Target, the DAHP synthase ferredoxin-like domain-containing protein from Paenibacillus (possibly one domain of it): MMIVASNQKEELQAIVNILESEGLKVYTQRETHRTIIGMAGSIKPRLADLLSQMKGVENVIANSFAN

Starting design, a 94-residue minibinder: SKKGYVFVPDHDNNLIEVYHVPESEIENVKDFKPILVVRVDPDSRETTLERADDKLLEKGEKKADLLYDVAKFIVRFYFLGKINGFEAFFIEPQ

The site is a sheet on the target, where M2, V4, Y27, I36 and I61 form a largely hydrophobic surface, bordered by a loop carrying the charged E31 and R34. The binder covers it mainly with helix 2 and strand 5.

All structures and outcomes here come from prediction, not from the lab. Each variant swaps binder residues in the baseline, the best design so far, and is compared with it.

## Variant 1: F89Y

F89, on strand 5, packs against target M2 and N63. With tyrosine there, the variant scores far below the baseline, and no reliable complex is predicted. The only addition is a hydroxyl, which probably finds too little room or no hydrogen-bond partner.

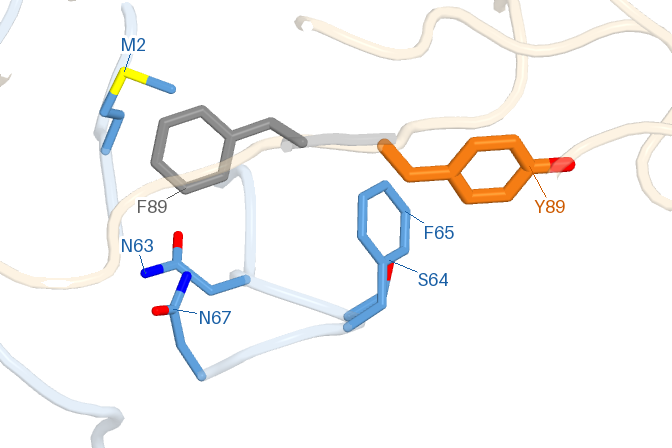
F89Y laid onto the baseline pose near target M2 and N63, with the old side chain gray, the new one orange and target residues blue. These views use one predicted model apiece and draw its polar contacts as dashes; only those that persist from model to model count as bonds in the text.

## Variant 2: K62E and F73E

Both swaps lie in helix 2, where K62 grazes target R34 and F73 rests on target M2, Y27, Q29, I36 and G38. The pair heavily underperforms in silico, leaving the binder's placement uncertain. Burying a carboxylate on a hydrophobic patch is the likelier cause, though K62E may contribute.

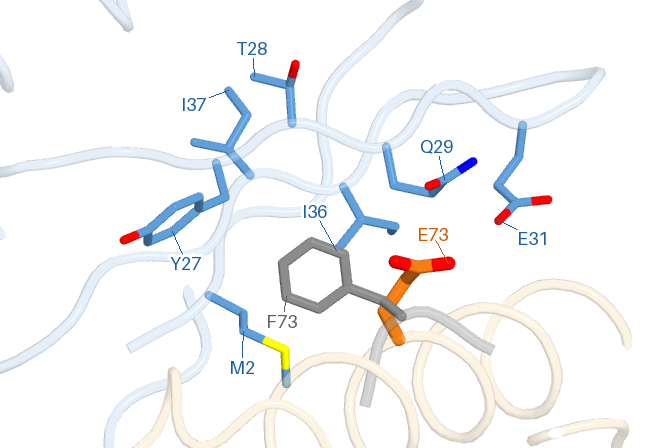
F73E among target M2, Y27, Q29 and I36.

## Variant 3: F86V and A88V

In the loop before strand 5, F86 makes a backbone hydrogen bond to target N67, and A88 brushes target F65. The variant scores level with the baseline and is set aside. V86 only skims target N63, while V88 packs on target F65 and binder E87 on target N63. These gains may simply offset the lost bond.

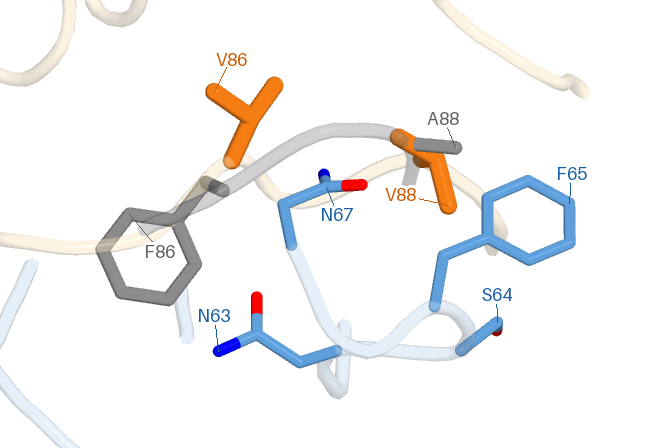
A88V and F86V near target N63, F65 and N67, with the old binder laid onto the new pose.

## Variant 4: F73R and F77Y

F73 sits in the middle of the sheet, and F77, one helical turn along, leans on target Y27. This variant is expected to be a much weaker binder, and it has no dependable pose. Arginine would put a charge against nonpolar side chains, a plausible cause that cannot be separated from the new hydroxyl at 77.

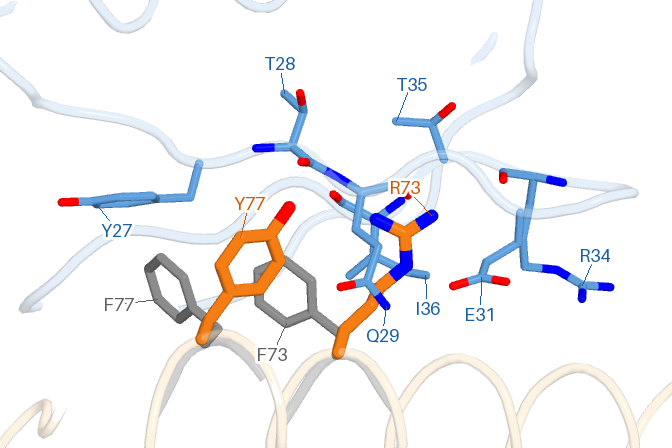
F73R and F77Y laid onto the baseline pose near target Y27, Q29 and I36.

## Variant 5: V70I and A88L

V70, in helix 2, touches target M2, and A88 has only its slight contact with target F65. The variant scores above the baseline and replaces it. I70 reaches target V4 as well as M2, while L88 lies lightly against target N63 and S64. Binder F73, Y78 and I83 also gain contacts. Isoleucine's extra carbon may fill a gap, but either swap could be responsible.

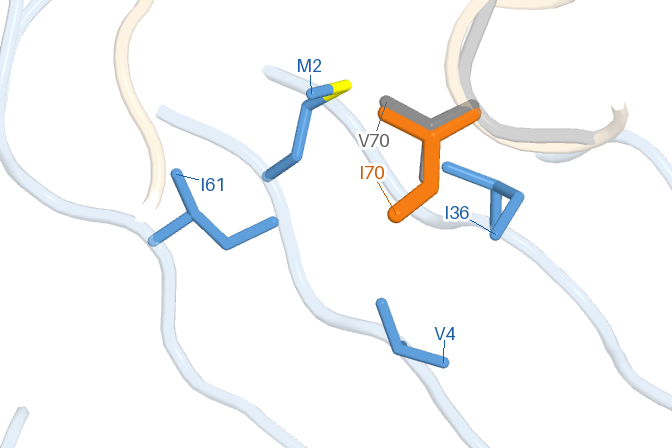
V70I beside target M2, V4, I36 and I61.

## Variant 6: I91L

I91, on strand 5, starts out against target I61 but has no consistent contact in the current baseline. Leucine outperforms it in silico and is carried forward. L91 packs on target N59 and I61, binder I70 now meets target I61, and binder G85 gains a backbone hydrogen bond to target N63. Leucine branches farther from the backbone, which probably suits this surface better.

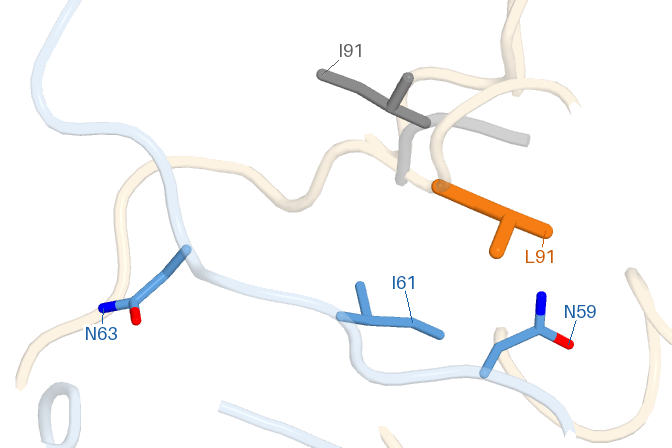
I91L beside target N59, I61 and N63.

## Variant 7: I74V and L91K

I74, in helix 2, contacts target M2, and L91 covers target N59 and I61. The result scores far below the baseline. V74 still touches target M2, but K91 finds no lasting partner, and binder F89 leaves target M2. Backbone hydrogen bonds to target N63 and S64 also vanish. Lysine seems to loosen this edge, though the smaller valine may share the blame.

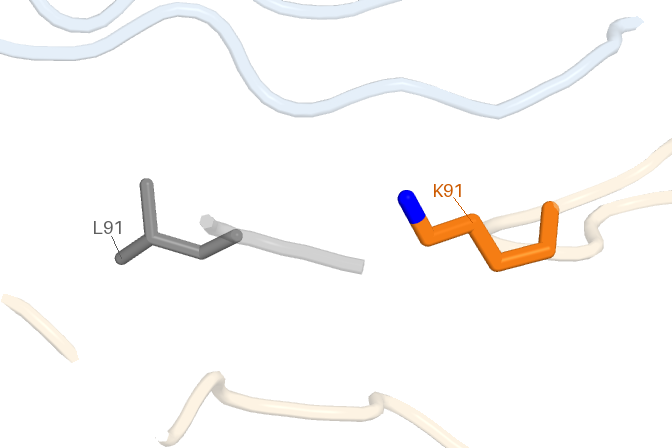
L91K with the old binder laid onto the new pose, and no target residue near enough to draw.

## Variant 8: E27F and L66E

Binder E27 is a loop residue with no regular target contact, while L66, in helix 2, packs on target V4 and R34. A much weaker binder is predicted. F27 reaches target N67, and E66 keeps both of leucine's neighbours but brings its charge close to target E58. That repulsion, with a carboxylate against valine, may outweigh any attraction to the arginine, although L66E is not tested alone.

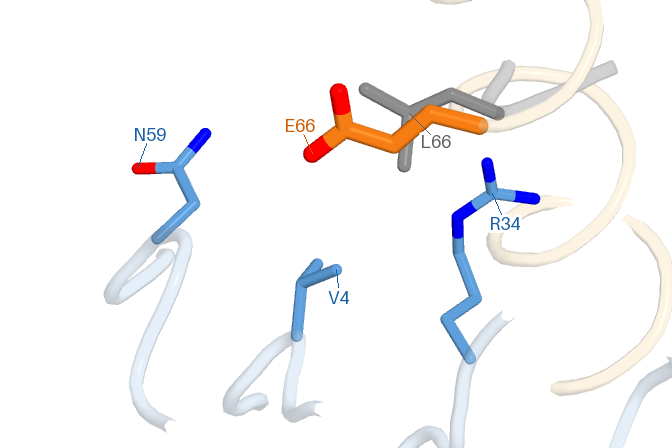
L66E near target V4, R34 and N59.

## Variant 9: L66A and D69N

L66 lies on target V4 and R34. D69, a turn along the helix, forms a salt bridge with target R34 while sitting against the like-charged target E31. The variant underperforms by a wide margin in silico, and no credible pose emerges. Alanine offers less packing surface and asparagine has no charge, so two holds on target R34 probably weaken together.

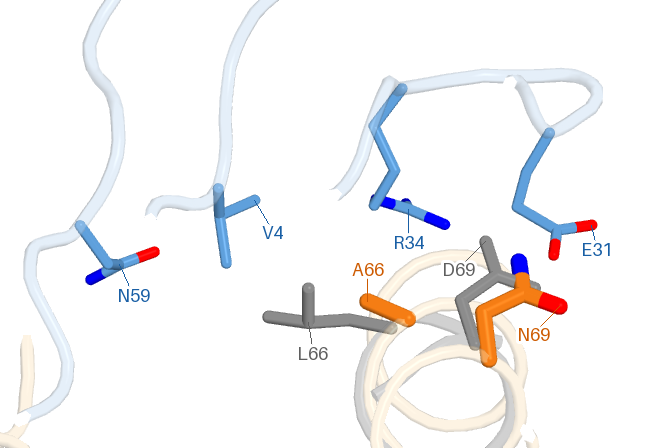
D69N and L66A laid onto the baseline pose near target V4, E31 and R34.

## Variant 10: I83Y

I83, in the loop after helix 2, nestles against target Y27, G38, M39 and A40. Tyrosine scores far below it. Y83 keeps only a glancing contact with target M39, and binder Y78 loses its hydrogen bond to the backbone of target M1. The ring is probably too large for the hollow that isoleucine fills.

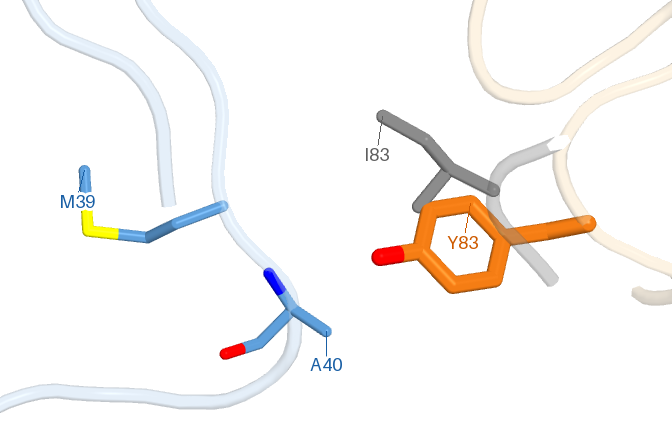
I83Y near target M39 and A40, with the old binder laid onto the new pose.

## Variant 11: R76S and F77M

In helix 2, R76 hydrogen-bonds to target Q29, and F77 packs on target Y27 and Q29. The variant is expected to be a weaker binder. Serine keeps the hydrogen bond, but M77 touches only target Y27, and binder Y78 loses target M1 and M2. The two smaller side chains may support this part of the helix less well.

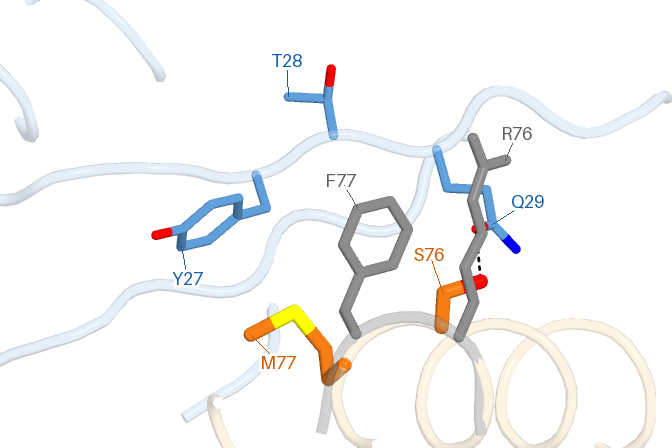
F77M and R76S beside target Y27, T28 and Q29.

## Variant 12: F86K and F90Y

F86 now just grazes target N63, and F90, on strand 5, shares a backbone hydrogen bond with target A62. The pair outperforms the baseline in silico, and both swaps are kept. K86 has no persistent contact, Y90 only brushes target I61 and A62, and binder G85 loses its bond to target N63. The contacts do not explain the gain, though more polar side chains may suit these peripheral positions.

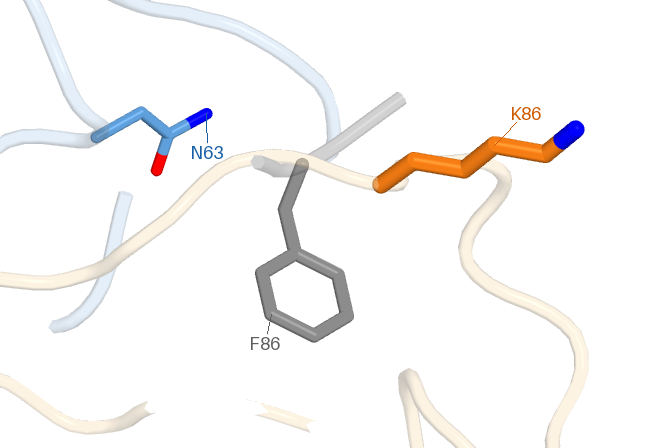
F86K near target N63.

## Variant 13: D69I and K82L

D69 bridges to target R34 beside target E31, and the loop residue K82 lightly touches target Y27. This variant scores far below the baseline. I69 packs on target E31 and I36, and L82 on target Y27. However, target R34 loses its salt bridges to both D69 and binder D65, and binder I70 leaves target M2 and V4. The new packing apparently cannot make up for these losses.

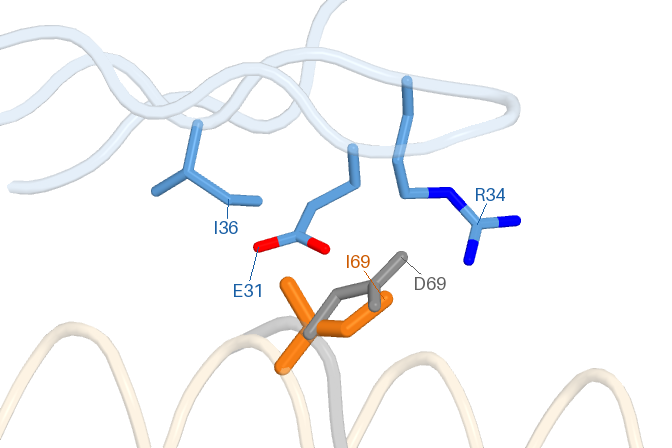
D69I near target E31, R34 and I36.

## Variant 14: F73L

F73 now spans target M2, Y27, T28, Q29, I36 and G38. With leucine as the sole change, the design is expected to be a far weaker binder. L73 retains target M2, Q29 and I36 but misses the rest. Hydrophobicity alone seems insufficient here, and the broad, flat ring probably matters.

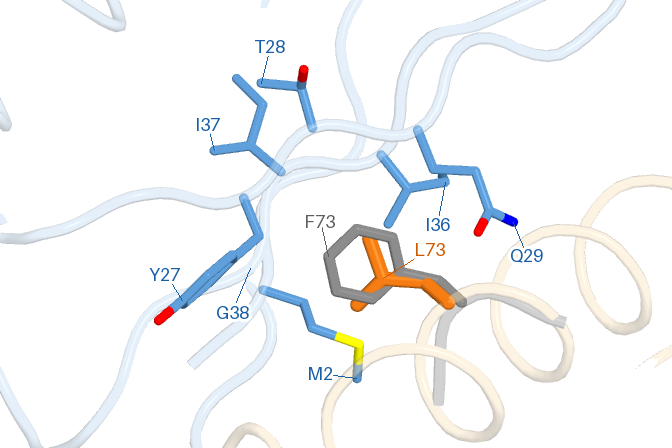
F73L over target M2, Y27, Q29, I36 and G38.

## Variant 15: F73W and L91V

These swaps enlarge the central ring and shorten the side chain on target N59 and I61. Together they underperform sharply in silico. W73 hydrogen-bonds to the backbone of target Y27 but no longer packs on target Y27, T28 or Q29, and V91 reaches only target I61. Binder D65 and Y78 lose contacts too. Tryptophan may displace the helix, though valine's shorter reach could also count.

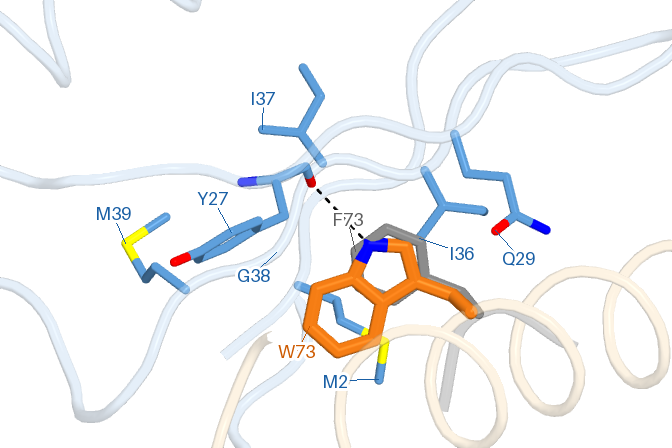
F73W over target M2, Y27, I36 and G38.

## Variant 16: D69P

Proline replaces the helix 2 aspartate that pairs with target R34. The variant scores far below the baseline. P69 touches target E31 and I36 without a salt bridge, and binder Y78 loses target M1 and M2. Proline may distort the helix, but every replacement tried at 69 also removes the charge, which points to a common cause.

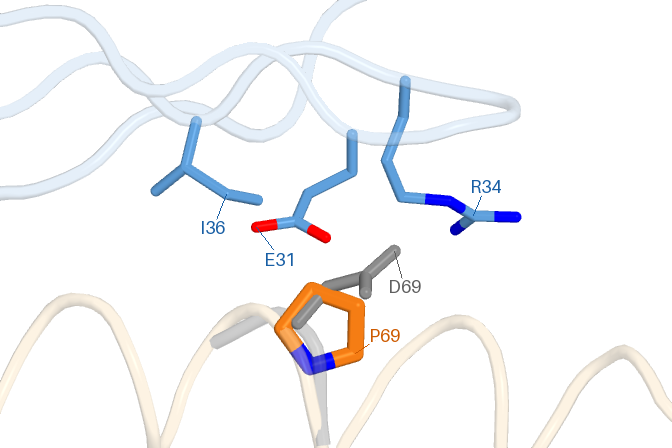
D69P near target E31, R34 and I36.

## Variant 17: V37T and F73L

Binder V37, on strand 3, makes no sustained target contact, whereas F73 covers the centre of the sheet. The expected result is a much weaker binder. T37 also stays clear of the target, and L73 holds only target M2 and I36. Since F73L causes a large drop alone, it probably accounts for this one.

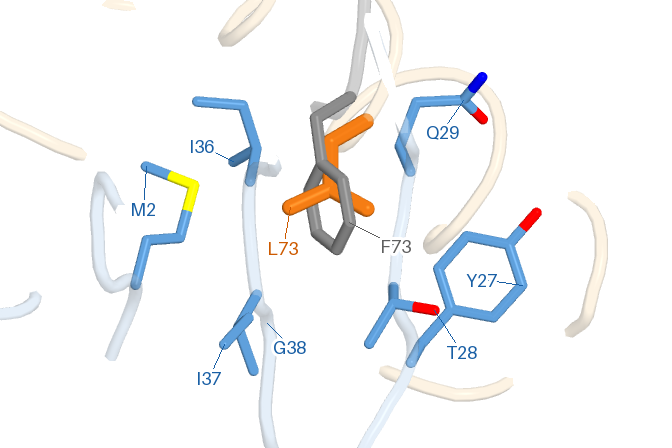
F73L over target M2, Y27, I36 and G38.

## What this target wants

The best design is variant 12, which carries V70I, F86K, A88L, F90Y and I91L. It scores far above the starting design, and its interface is predicted with confidence.

Its sequence is: SKKGYVFVPDHDNNLIEVYHVPESEIENVKDFKPILVVRVDPDSRETTLERADDKLLEKGEKKADLLYDIAKFIVRFYFLGKINGKELFYLEPQ

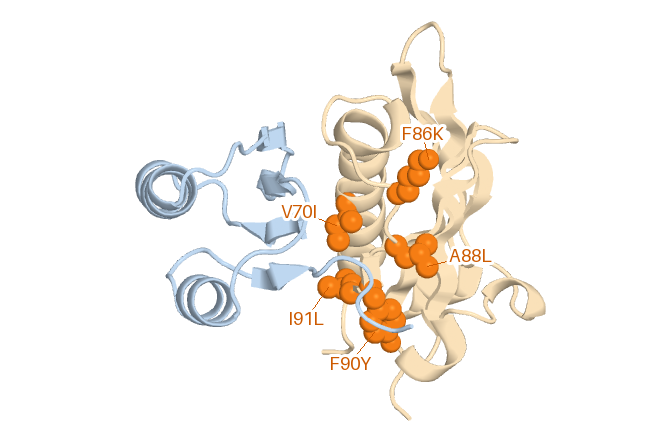
The final complex, target pale blue and binder pale orange, with side chains that differ from the start as orange spheres.

The predictions favor a closely fitted hydrophobic centre. Binder position 73 prefers phenylalanine, lying across the sheet from target M2 to Y27, and every variant with a smaller, larger or charged residue there falls far behind. Target M2 is also surrounded by binder I70, I74, Y78 and F89, and the last of these does not tolerate an added hydroxyl.

Around this centre, the favored side chains are mostly aliphatic: leucine at 66 against target V4, isoleucine at 83 beside target G38 and M39, and leucine at 91 on target N59 and I61. Binder F77 adds a ring against target Y27.

At the rim, the predictions favor complementary polar groups. Binder D65 and D69 pair with target R34, binder K72 with target E31, and binder R76 with target Q29. Positions 86 and 90 accept more polar residues. The changes to avoid are charges on the hydrophobic patch, a bulky ring at 83, and loss of the aspartate at 69, despite its closeness to target E31.